The target was a heparin lyase I family protein from an Actinomycetes bacterium. The site lay along its C-terminal strands and took in the neighbouring N-terminal strand and loop.

Target sequence: MTGTSAAPNSSSEMTAAWFSGNYNLAHAGWSNGPVNGQDTWYRVRIRFPSGGLYQPTTGQWNWVVEWHDDNHTMSLNSGAMSISLGVYTDYPIVNNAVGKNPRLALRLAGGNASSPSTYTCQLPSNSLLYGHWYDALFHFVWSKSSTTGLAEWWLDGTQACSVHFPTLYTNPDGTQSYNSFGLYNYRLKASWTSRIDYDNVTIGPSRSSVGG

Starting minibinder, 72 residues: MSDDERRELIEDDNDELELDGDIVRIRITDEDVSLSLTFPKEQADAILGSSSSSSDPYVKPLDGVTIEVEDK

The two are predicted to dock like this:
């Protein structure tokens, strides 16, 4: 998958597209992205290693899973963004807190691609655990409608997000976007090594189908 | 998918595929970034495999995937 490079010299978006949402993972049984009205559950375990293998510094963003727009929305409108789960450290659009306070946040985007709707569900400042296997569960009702569309997110069994939201874009040319799930390691260029471990990646039509 | 078929899917001068027992490692390096993807060999078909399967959007479990990025 392709996307805009908002940060200089980041290549993780290309990398994630190659491994998770690009040619091969999209072809490994996900040949159609979600359509308007589709209800889909996603489960993934994520670990940010300890021991210096994951050390985000102030002002960092690092997207770790993403629902990437497969229908050229970003090329038609450079202001449009994908839906993503990311790690943030005092990044302005998530928080303005002083210090280096990594936390996870789910950023939603959708609706009118020329004037996108956005919404952020974020965990408390300085809540990121290293060496810990997070159990992330997502539920999306994929829809252009702000009343039908739904985004829900649980982390380690605790609900962190529940919002009705237009989870699909409508493009200026009248086409509809759709989102392909991907494992990402996409970040602002930095001197620290970013290692992310993933396990139990499952997609299904119900909470029970993904073991949630 | 055989080891040879996996190597054919990764045919960039900066791309490397290595087998360490039951672990596959793919490295992609250019002037700005070094990336490493690792996964169990038995997951190779799910990760690298066919694009022509059913339109079922469901993914069977993928386990043991690591993505590591270093900027230069």
């Amino acid at each position: 998958m392709t996307g805009t490079s908002a940060a200089p010299n980041s290549s993780s978006e290309m990398t994630a597209a190659w491994f998770s949402g690009n040619y091969n993972l999209a072809h490994a049984g996900w040949s159609n992205g979600p359509v308007n009205g589709q209800d889909t559950w996603y489960r993934v375990r994520i670990r940010f290693p300890s021991g210096g293998l994951y050390q985000p510094t102030t002002g960092q963003w690092n997207w770790v899973v993403e629902w990437h727009d497969d229908n050229h929305t970003m090329s038609l409108n450079s202001g449009a963004m994908s839906i993503s789960l990311g790690v943030y450290t005092d990044y302005p659009i998530v928080n303005n807190a002083v210090g280096k306070n990594p936390r996870l946040a789910l950023r939603l985007a959708g609706g009118n691609a020329s004037s996108p709707s956005t919404y952020t569900c974020q965990l408390p400042s300085n809540s990121l655990l290293y060496g810990h296997w997070y159990d992330a569960l997502f539920h999306f009702v994929w829809s252009k409608s702000s009343t039908t569309g739904l985004a829900e997110w649980w982390l380690d069994g605790t609900q962190a997000c529940s919002v009705h939201f237009p989870t699909l874009y409508t493009n200026p040319d009248g086409t509809q976007s759709y989102n392909s799930f991907g494992l990402y390691n996409y970040r602002l260029k930095a001197s620290w090594t970013s290692r992310i471990d993933y396990d139990n990646v499952t997609i299904g039509p119900s909470r029970s189908s993904v073991g949630g | 998918m055989s080891d040879d078929e996996r190597r054919e899917l990764i045919e960039d001068d900066n791309d490397e595929l290595e087998l360490d027992g039951d672990i596959v490692r793919i490295r992609i390096t250019d002037e700005d970034v070094s990336l490493s993807l690792t996964f169990p060999k038995e997951q190779a078909d799910a990760i690298l495999g066919s694009s022509s399967s059913s339109s079922d959007p469901y993914v069977k479990p993928l386990d043991g995937v690591t993505i590591e990025v270093e900027d230069k």

Every structure and outcome here was computed, and none was checked at the bench.

In the starting design, which was the first reference, the binder's fourth strand paired backbone to backbone with the target between Ser194 and Val201. Each variant carried two replacements in the binder, and only one that improved on the reference took its place.

The first variant changed Ser55 to Leu and Asp71 to Gln. The loop serine grazed target Gly29, while Asp71, at the end of the fourth strand, formed a salt bridge with target Arg187. The pair was predicted to reduce affinity sharply. Leu55 reached target Trp30, but Gln71 lost the salt bridge, and the shifted binder gave up a backbone hydrogen bond to target Ile203. Either loss could have mattered.

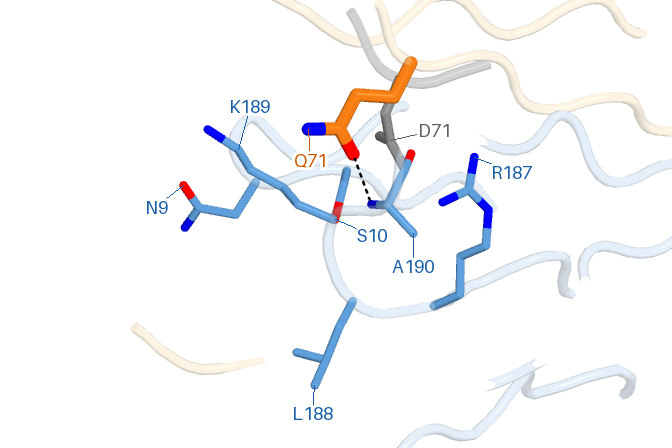
Asp71 to Gln, with the old side chain gray, the new one orange, and target residues including Arg187, Lys189 and Ala190 blue. The close-ups each come from a single predicted structure, whose polar contacts are dashed; the discussion ignores those that don't recur across predictions.

Next came Val59 to Ile and Asp63 to Ser. Val59, in the loop before the fourth strand, rested on target Ile203, and Asp63 hydrogen-bonded to target Asn200 beside the like-charged Asp199. The combination seemed unfavorable to modelled binding. Ile59 added contact with target Thr202, and Ser63 bonded to target Asp199 instead of Asn200, so the lost bonds may have outweighed any relief of repulsion.

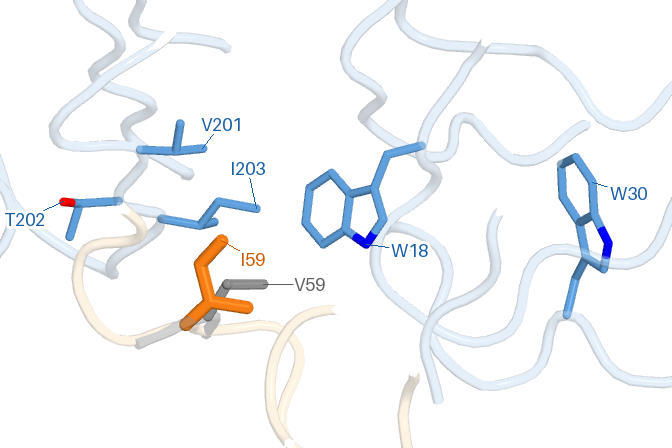
Val59 to Ile, with target Trp18, Thr202 and Ile203.

Ala46 to Lys altered a helix position with no lasting target contact, and Pro57 to Leu a loop residue that brushed target Gly29, Trp30 and Ile203. If tested, this variant was expected to fall far behind the reference. It could not be placed reliably on the target, leaving no contacts to interpret.

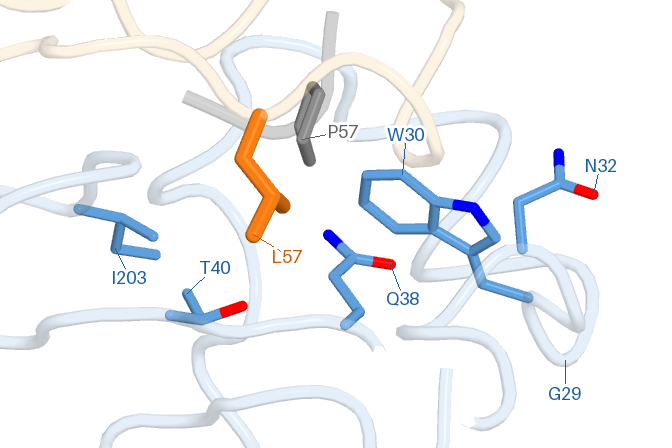
Pro57 to Leu, with target Gly29, Trp30 and Ile203.

Leu35 to His was paired with Asp71 to Pro. Leu35, in the third strand, lay against target Thr15, and Asp71 held its salt bridge to target Arg187. The result was predicted to be a better binder, and it became the reference. His35 met target Ser12 through Met14 and hydrogen-bonded to the Glu13 backbone, while Pro71 settled against target Ser191, Trp192 and Thr193. In the shifted pose, binder Asp32 found a salt bridge with target Lys189, perhaps offsetting the one surrendered.

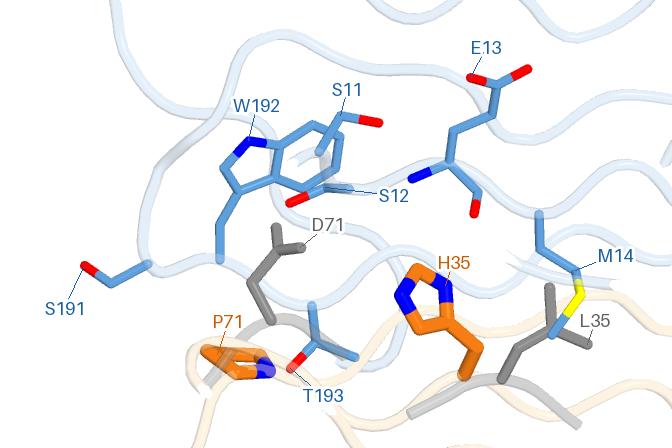
Leu35 to His and Asp71 to Pro, with target Ser11 through Met14 and Ser191 through Thr193.

On that background came Pro61 to Val and Glu68 to Arg. The proline skimmed target Val201 and Thr202, and the glutamate lay against target Arg195. Computed affinity decreased steeply, and no dependable pose emerged. Facing one arginine with another could have caused repulsion, and removing the proline could have loosened the loop.

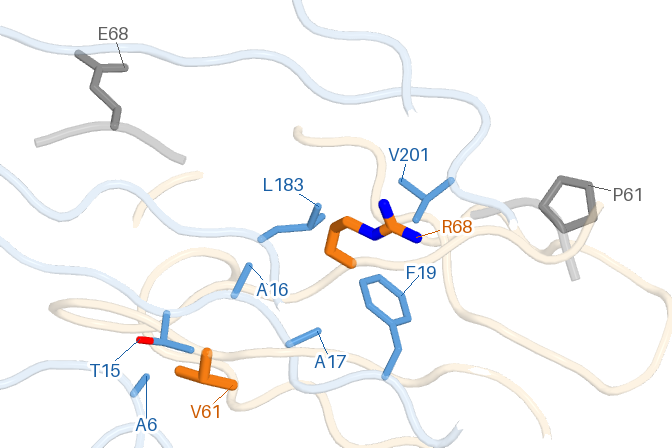
Pro61 to Val and Glu68 to Arg laid onto the earlier design's pose, with target Ala16, Leu183 and Val201.

Ser36 to Gly and Ala46 to Asn replaced residues in glancing contact with target Met14 and Ala17, respectively. Together they were predicted to preserve affinity, so the reference stayed. Gly36 only brushed target Trp18, and Asn46 target Phe19 and Tyr23, consistent with peripheral roles.

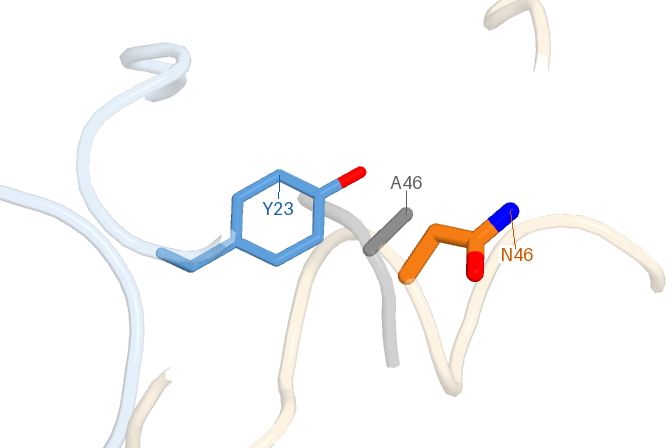
Ala46 to Asn, with target Tyr23.

Asp15 to Phe changed a first-strand residue with no persistent contact, and Val59 to Leu one that by now only grazed target Ile203. The pair appeared favorable to modelled binding, and both were carried into the new reference. Leu59 nestled against target Trp18, Val201 and Ile203, with a backbone hydrogen bond to the last, and binder Ile47 also engaged Trp18. Since Phe15 remained uninvolved, leucine's longer reach into this hydrophobic patch was the likelier cause, though it was never tried alone.

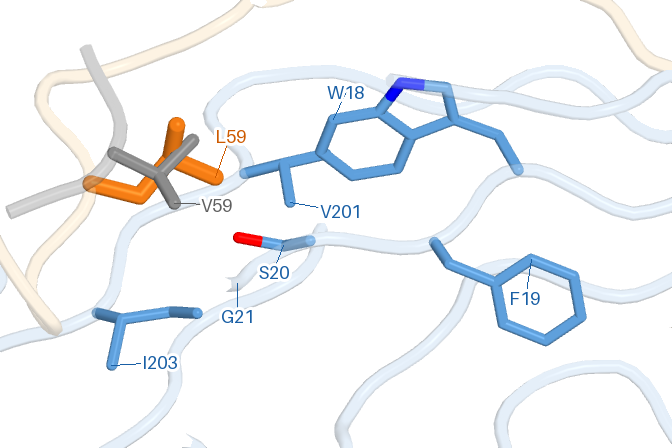
Val59 to Leu, with target Trp18, Val201 and Ile203.

Pro57 to Val was then combined with Ile67 to Leu. Pro57 lightly touched target Asn32 and Ile203, while Ile67, in the fourth strand, sat against target Ala16, Leu183, Asn185 and Tyr198. In a test, this variant would be expected to trail the reference. Leu67 kept those partners, but binder Leu59 came away from target Trp18, possibly because the proline had helped shape its loop.

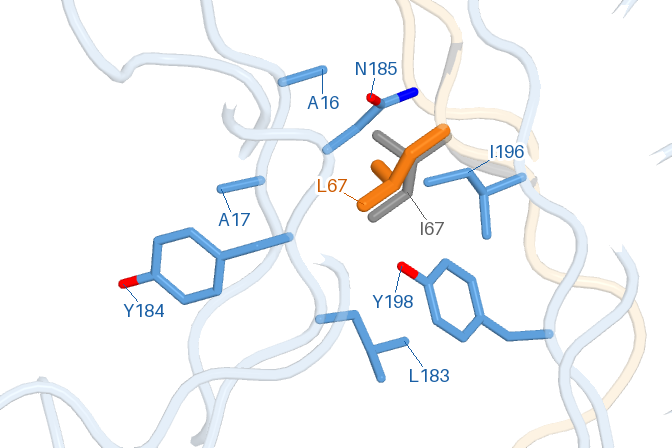
Ile67 to Leu, with target Ala16, Leu183, Asn185 and Tyr198.

Another variant made Leu37 to His and Leu59 to Ala. Leu37, in the third strand, skimmed target Met1, Thr4 and Trp18, and Leu59 occupied the hydrophobic patch. The prediction was a much poorer binder. His37 gained packing against target Thr4, Ala16 and Ala17, but Ala59 left the patch for target Tyr23, and binder Ile47 lost its hydrogen bond to target Trp18. Alanine was probably too small to anchor the loop.

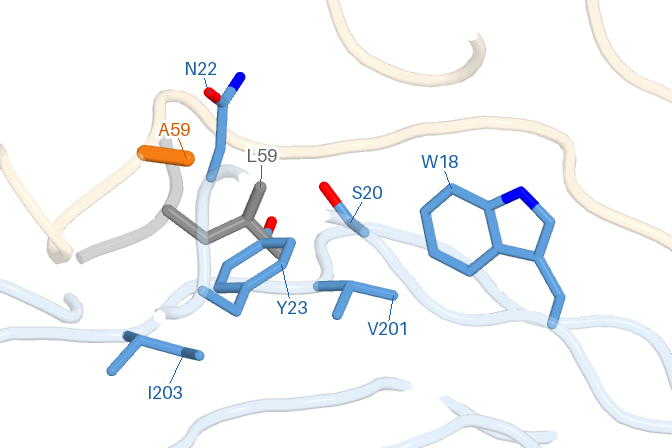
Leu59 to Ala, with target Trp18, Tyr23, Val201 and Ile203.

Leu62 to Tyr and Asp63 to His changed the start of the fourth strand, where the leucine leaned on target Trp18 and the aspartate bonded to target Asn200. Predicted affinity dropped markedly. Tyr62 touched target Trp18 and Val201, and His63 bonded to target Asp199 and Asn200, yet binder Leu59 lost its hold on Trp18. The larger ring may have crowded the patch.

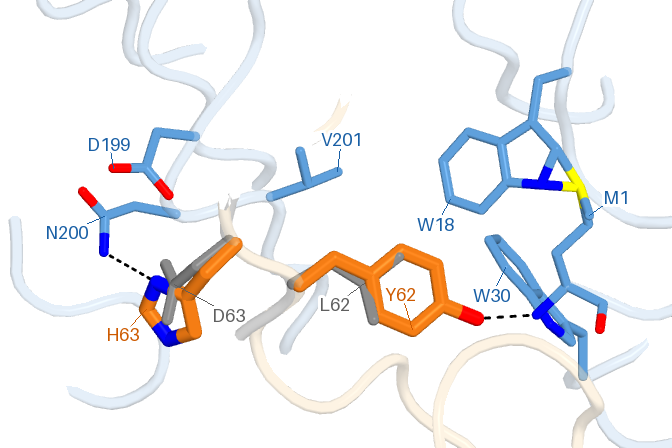
Leu62 to Tyr and Asp63 to His, with target Trp18, Asp199, Asn200 and Val201.

Ile67 to Leu, at the position facing target Leu183 and Tyr198, returned alongside Ile47 to Val, in the helix against target Trp18. This pair was predicted to leave affinity about where it was, and was not adopted. Both residues retained their predecessors' contacts, and Leu67 added target Ala17 and Tyr184. Leucine thus looked tolerable here, casting suspicion on Pro57 to Val in the earlier pairing.

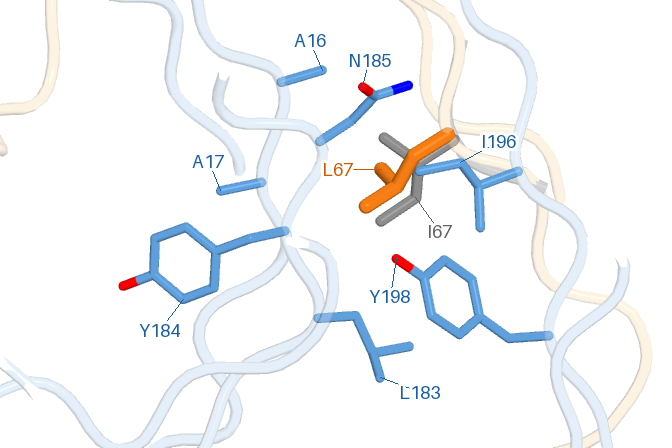
Ile67 to Leu, with target Ala17, Leu183, Tyr184 and Tyr198.

Leu37 to Ile and Ile67 to Thr revisited the light contact near target Thr4 and the packing around target Leu183. They seemed detrimental to computed binding. Ile37 made no stable contact, and Thr67 hydrogen-bonded to target Asn185 but no longer reached Ala16 or Leu183. A small polar side chain was probably a poor exchange for that nonpolar packing.

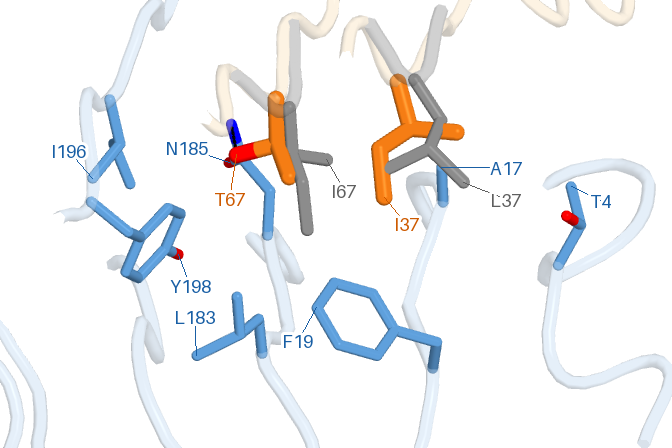
Ile67 to Thr and Leu37 to Ile, with target Thr4, Leu183, Asn185 and Tyr198.

Asp4 to Tyr, outside the interface, accompanied Val69 to Asn, where the fourth-strand valine rested on target Met14 and Asn185. This variant was expected to come out behind the reference. Tyr4 stayed free, while Asn69 formed hydrogen bonds with target Asn185 but lost Met14, and binder Leu59 slipped off target Trp18. Again, polar bonds apparently failed to repay lost packing.

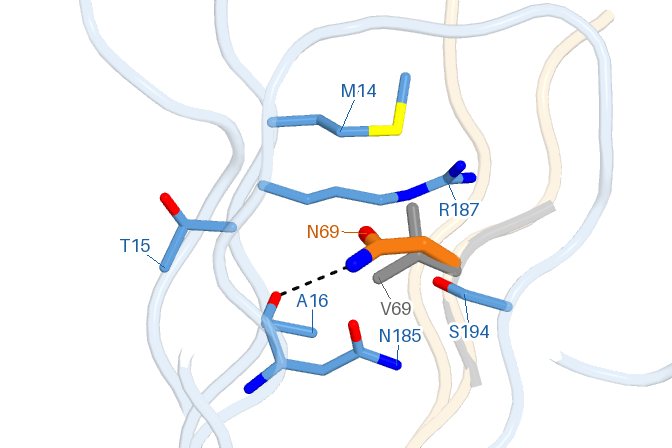
Val69 to Asn, with target Met14, Asn185 and Ser194.

Arg7 to Tyr, at a loop position without regular contacts, was tried with Leu62 to Tyr, beside target Trp18. The binder was predicted to be far poorer. Tyr7 found no partner, and Tyr62 kept its backbone bonds but traded target Trp18 for Val201. Two large losses with different companions pointed toward the tyrosine at 62.

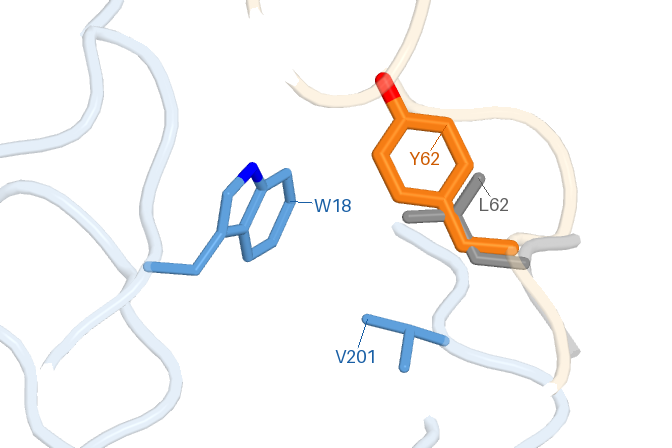
Leu62 to Tyr, with target Trp18 and Val201.

Met1 to Glu changed the binder's unengaged N-terminus, and Leu62 to Asn the same neighbour of target Trp18. Computed affinity fell a long way. With no trustworthy pose the cause was uncertain, but trouble with both asparagine and tyrosine suggested a need for a medium-sized aliphatic side chain.

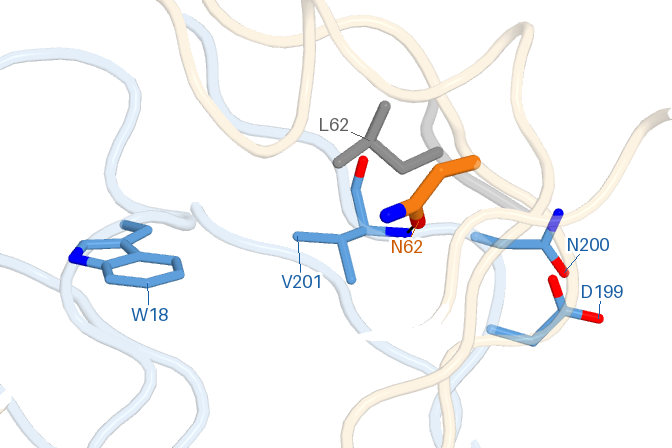
Leu62 to Asn, with target Trp18, Asn200 and Val201.

Arg6 to Ile replaced a residue with no settled contact, and Asp32 to Asn the loop residue salt-bridged to target Lys189. Affinity was predicted to be preserved, and the reference stood. Ile6 remained unengaged and Asn32 merely brushed the lysine, so that salt bridge probably contributed little.

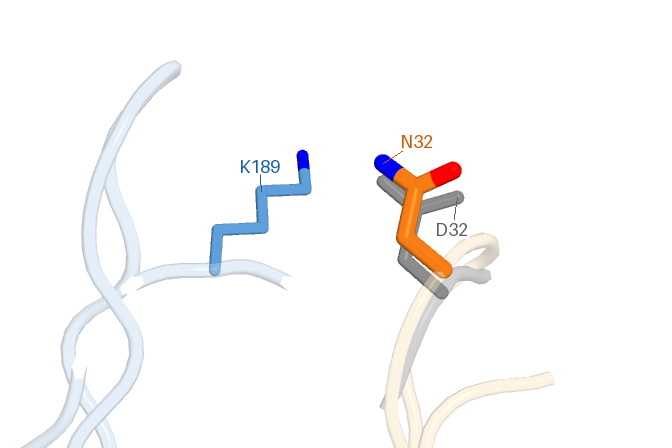
Asp32 to Asn, with target Lys189.

Glu5 to Ile, at another position without a target partner, was joined by Leu37 to Ile, where leucine grazed target Met1, Thr4 and Trp18. The pair seemed inconsequential for modelled binding and was not kept. Ile5 skimmed target Ser10, and Ile37 lay against target Thr4 and Trp18 without evident benefit. This tolerance suggested that threonine at 67 had been the liability when paired with Ile37.

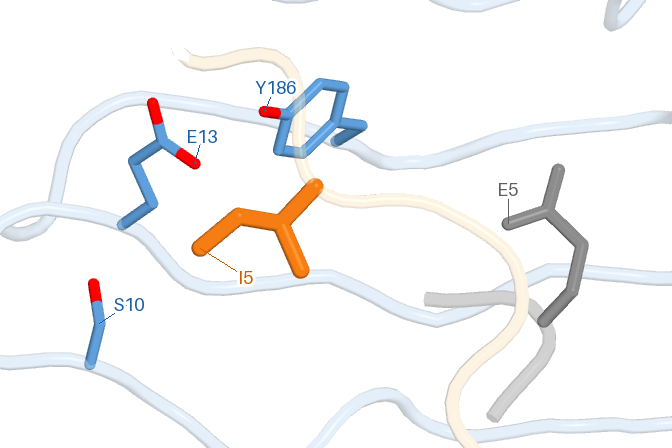
Glu5 to Ile, with the old binder laid onto the new pose, near target Ser10, Glu13 and Tyr186.

The best design therefore carried Asp15 to Phe, Leu35 to His, Val59 to Leu and Asp71 to Pro. It was predicted to bind far better than the start, with a confidently modelled interface.

Final sequence: MSDDERRELIEDDNFELELDGDIVRIRITDEDVSHSLTFPKEQADAILGSSSSSSDPYLKPLDGVTIEVEPK

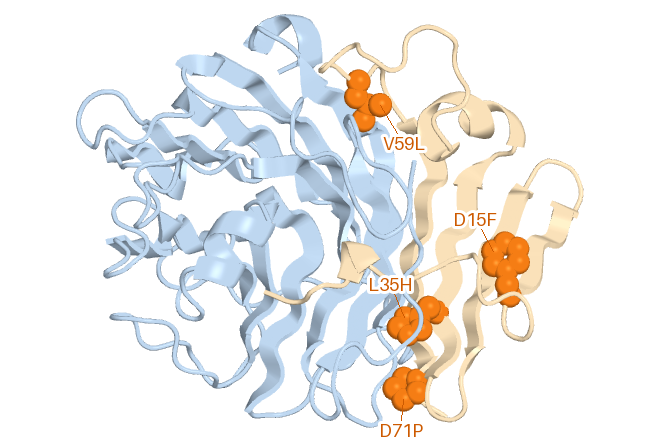
The final complex, with the target pale blue, the binder pale orange, and side chains that differ from the start as orange spheres.

Overall, the predictions favored a binder strand paired with target Ser194 through Val201 and backed by aliphatic side chains. On the binder, that meant leucines at 59 and 62 against target Trp18, supported by isoleucine or valine at 47; Val65 and isoleucine or leucine at 67 over target Leu183 and Tyr198; and Val69 against target Met14. They also favored, as a pair, binder His35 bonding to the target's N-terminal backbone and Pro71 against the loop around target Trp192.

With the caution that replacements always came in twos, the predictions argued for keeping binder Pro57, Pro61, Asp63 and Glu68, and for avoiding alanine at 59, tyrosine or asparagine at 62, and polar residues at 67 and 69. Extra hydrogen bonds did not appear to make up for lost hydrophobic packing along the paired strand or around target Trp18.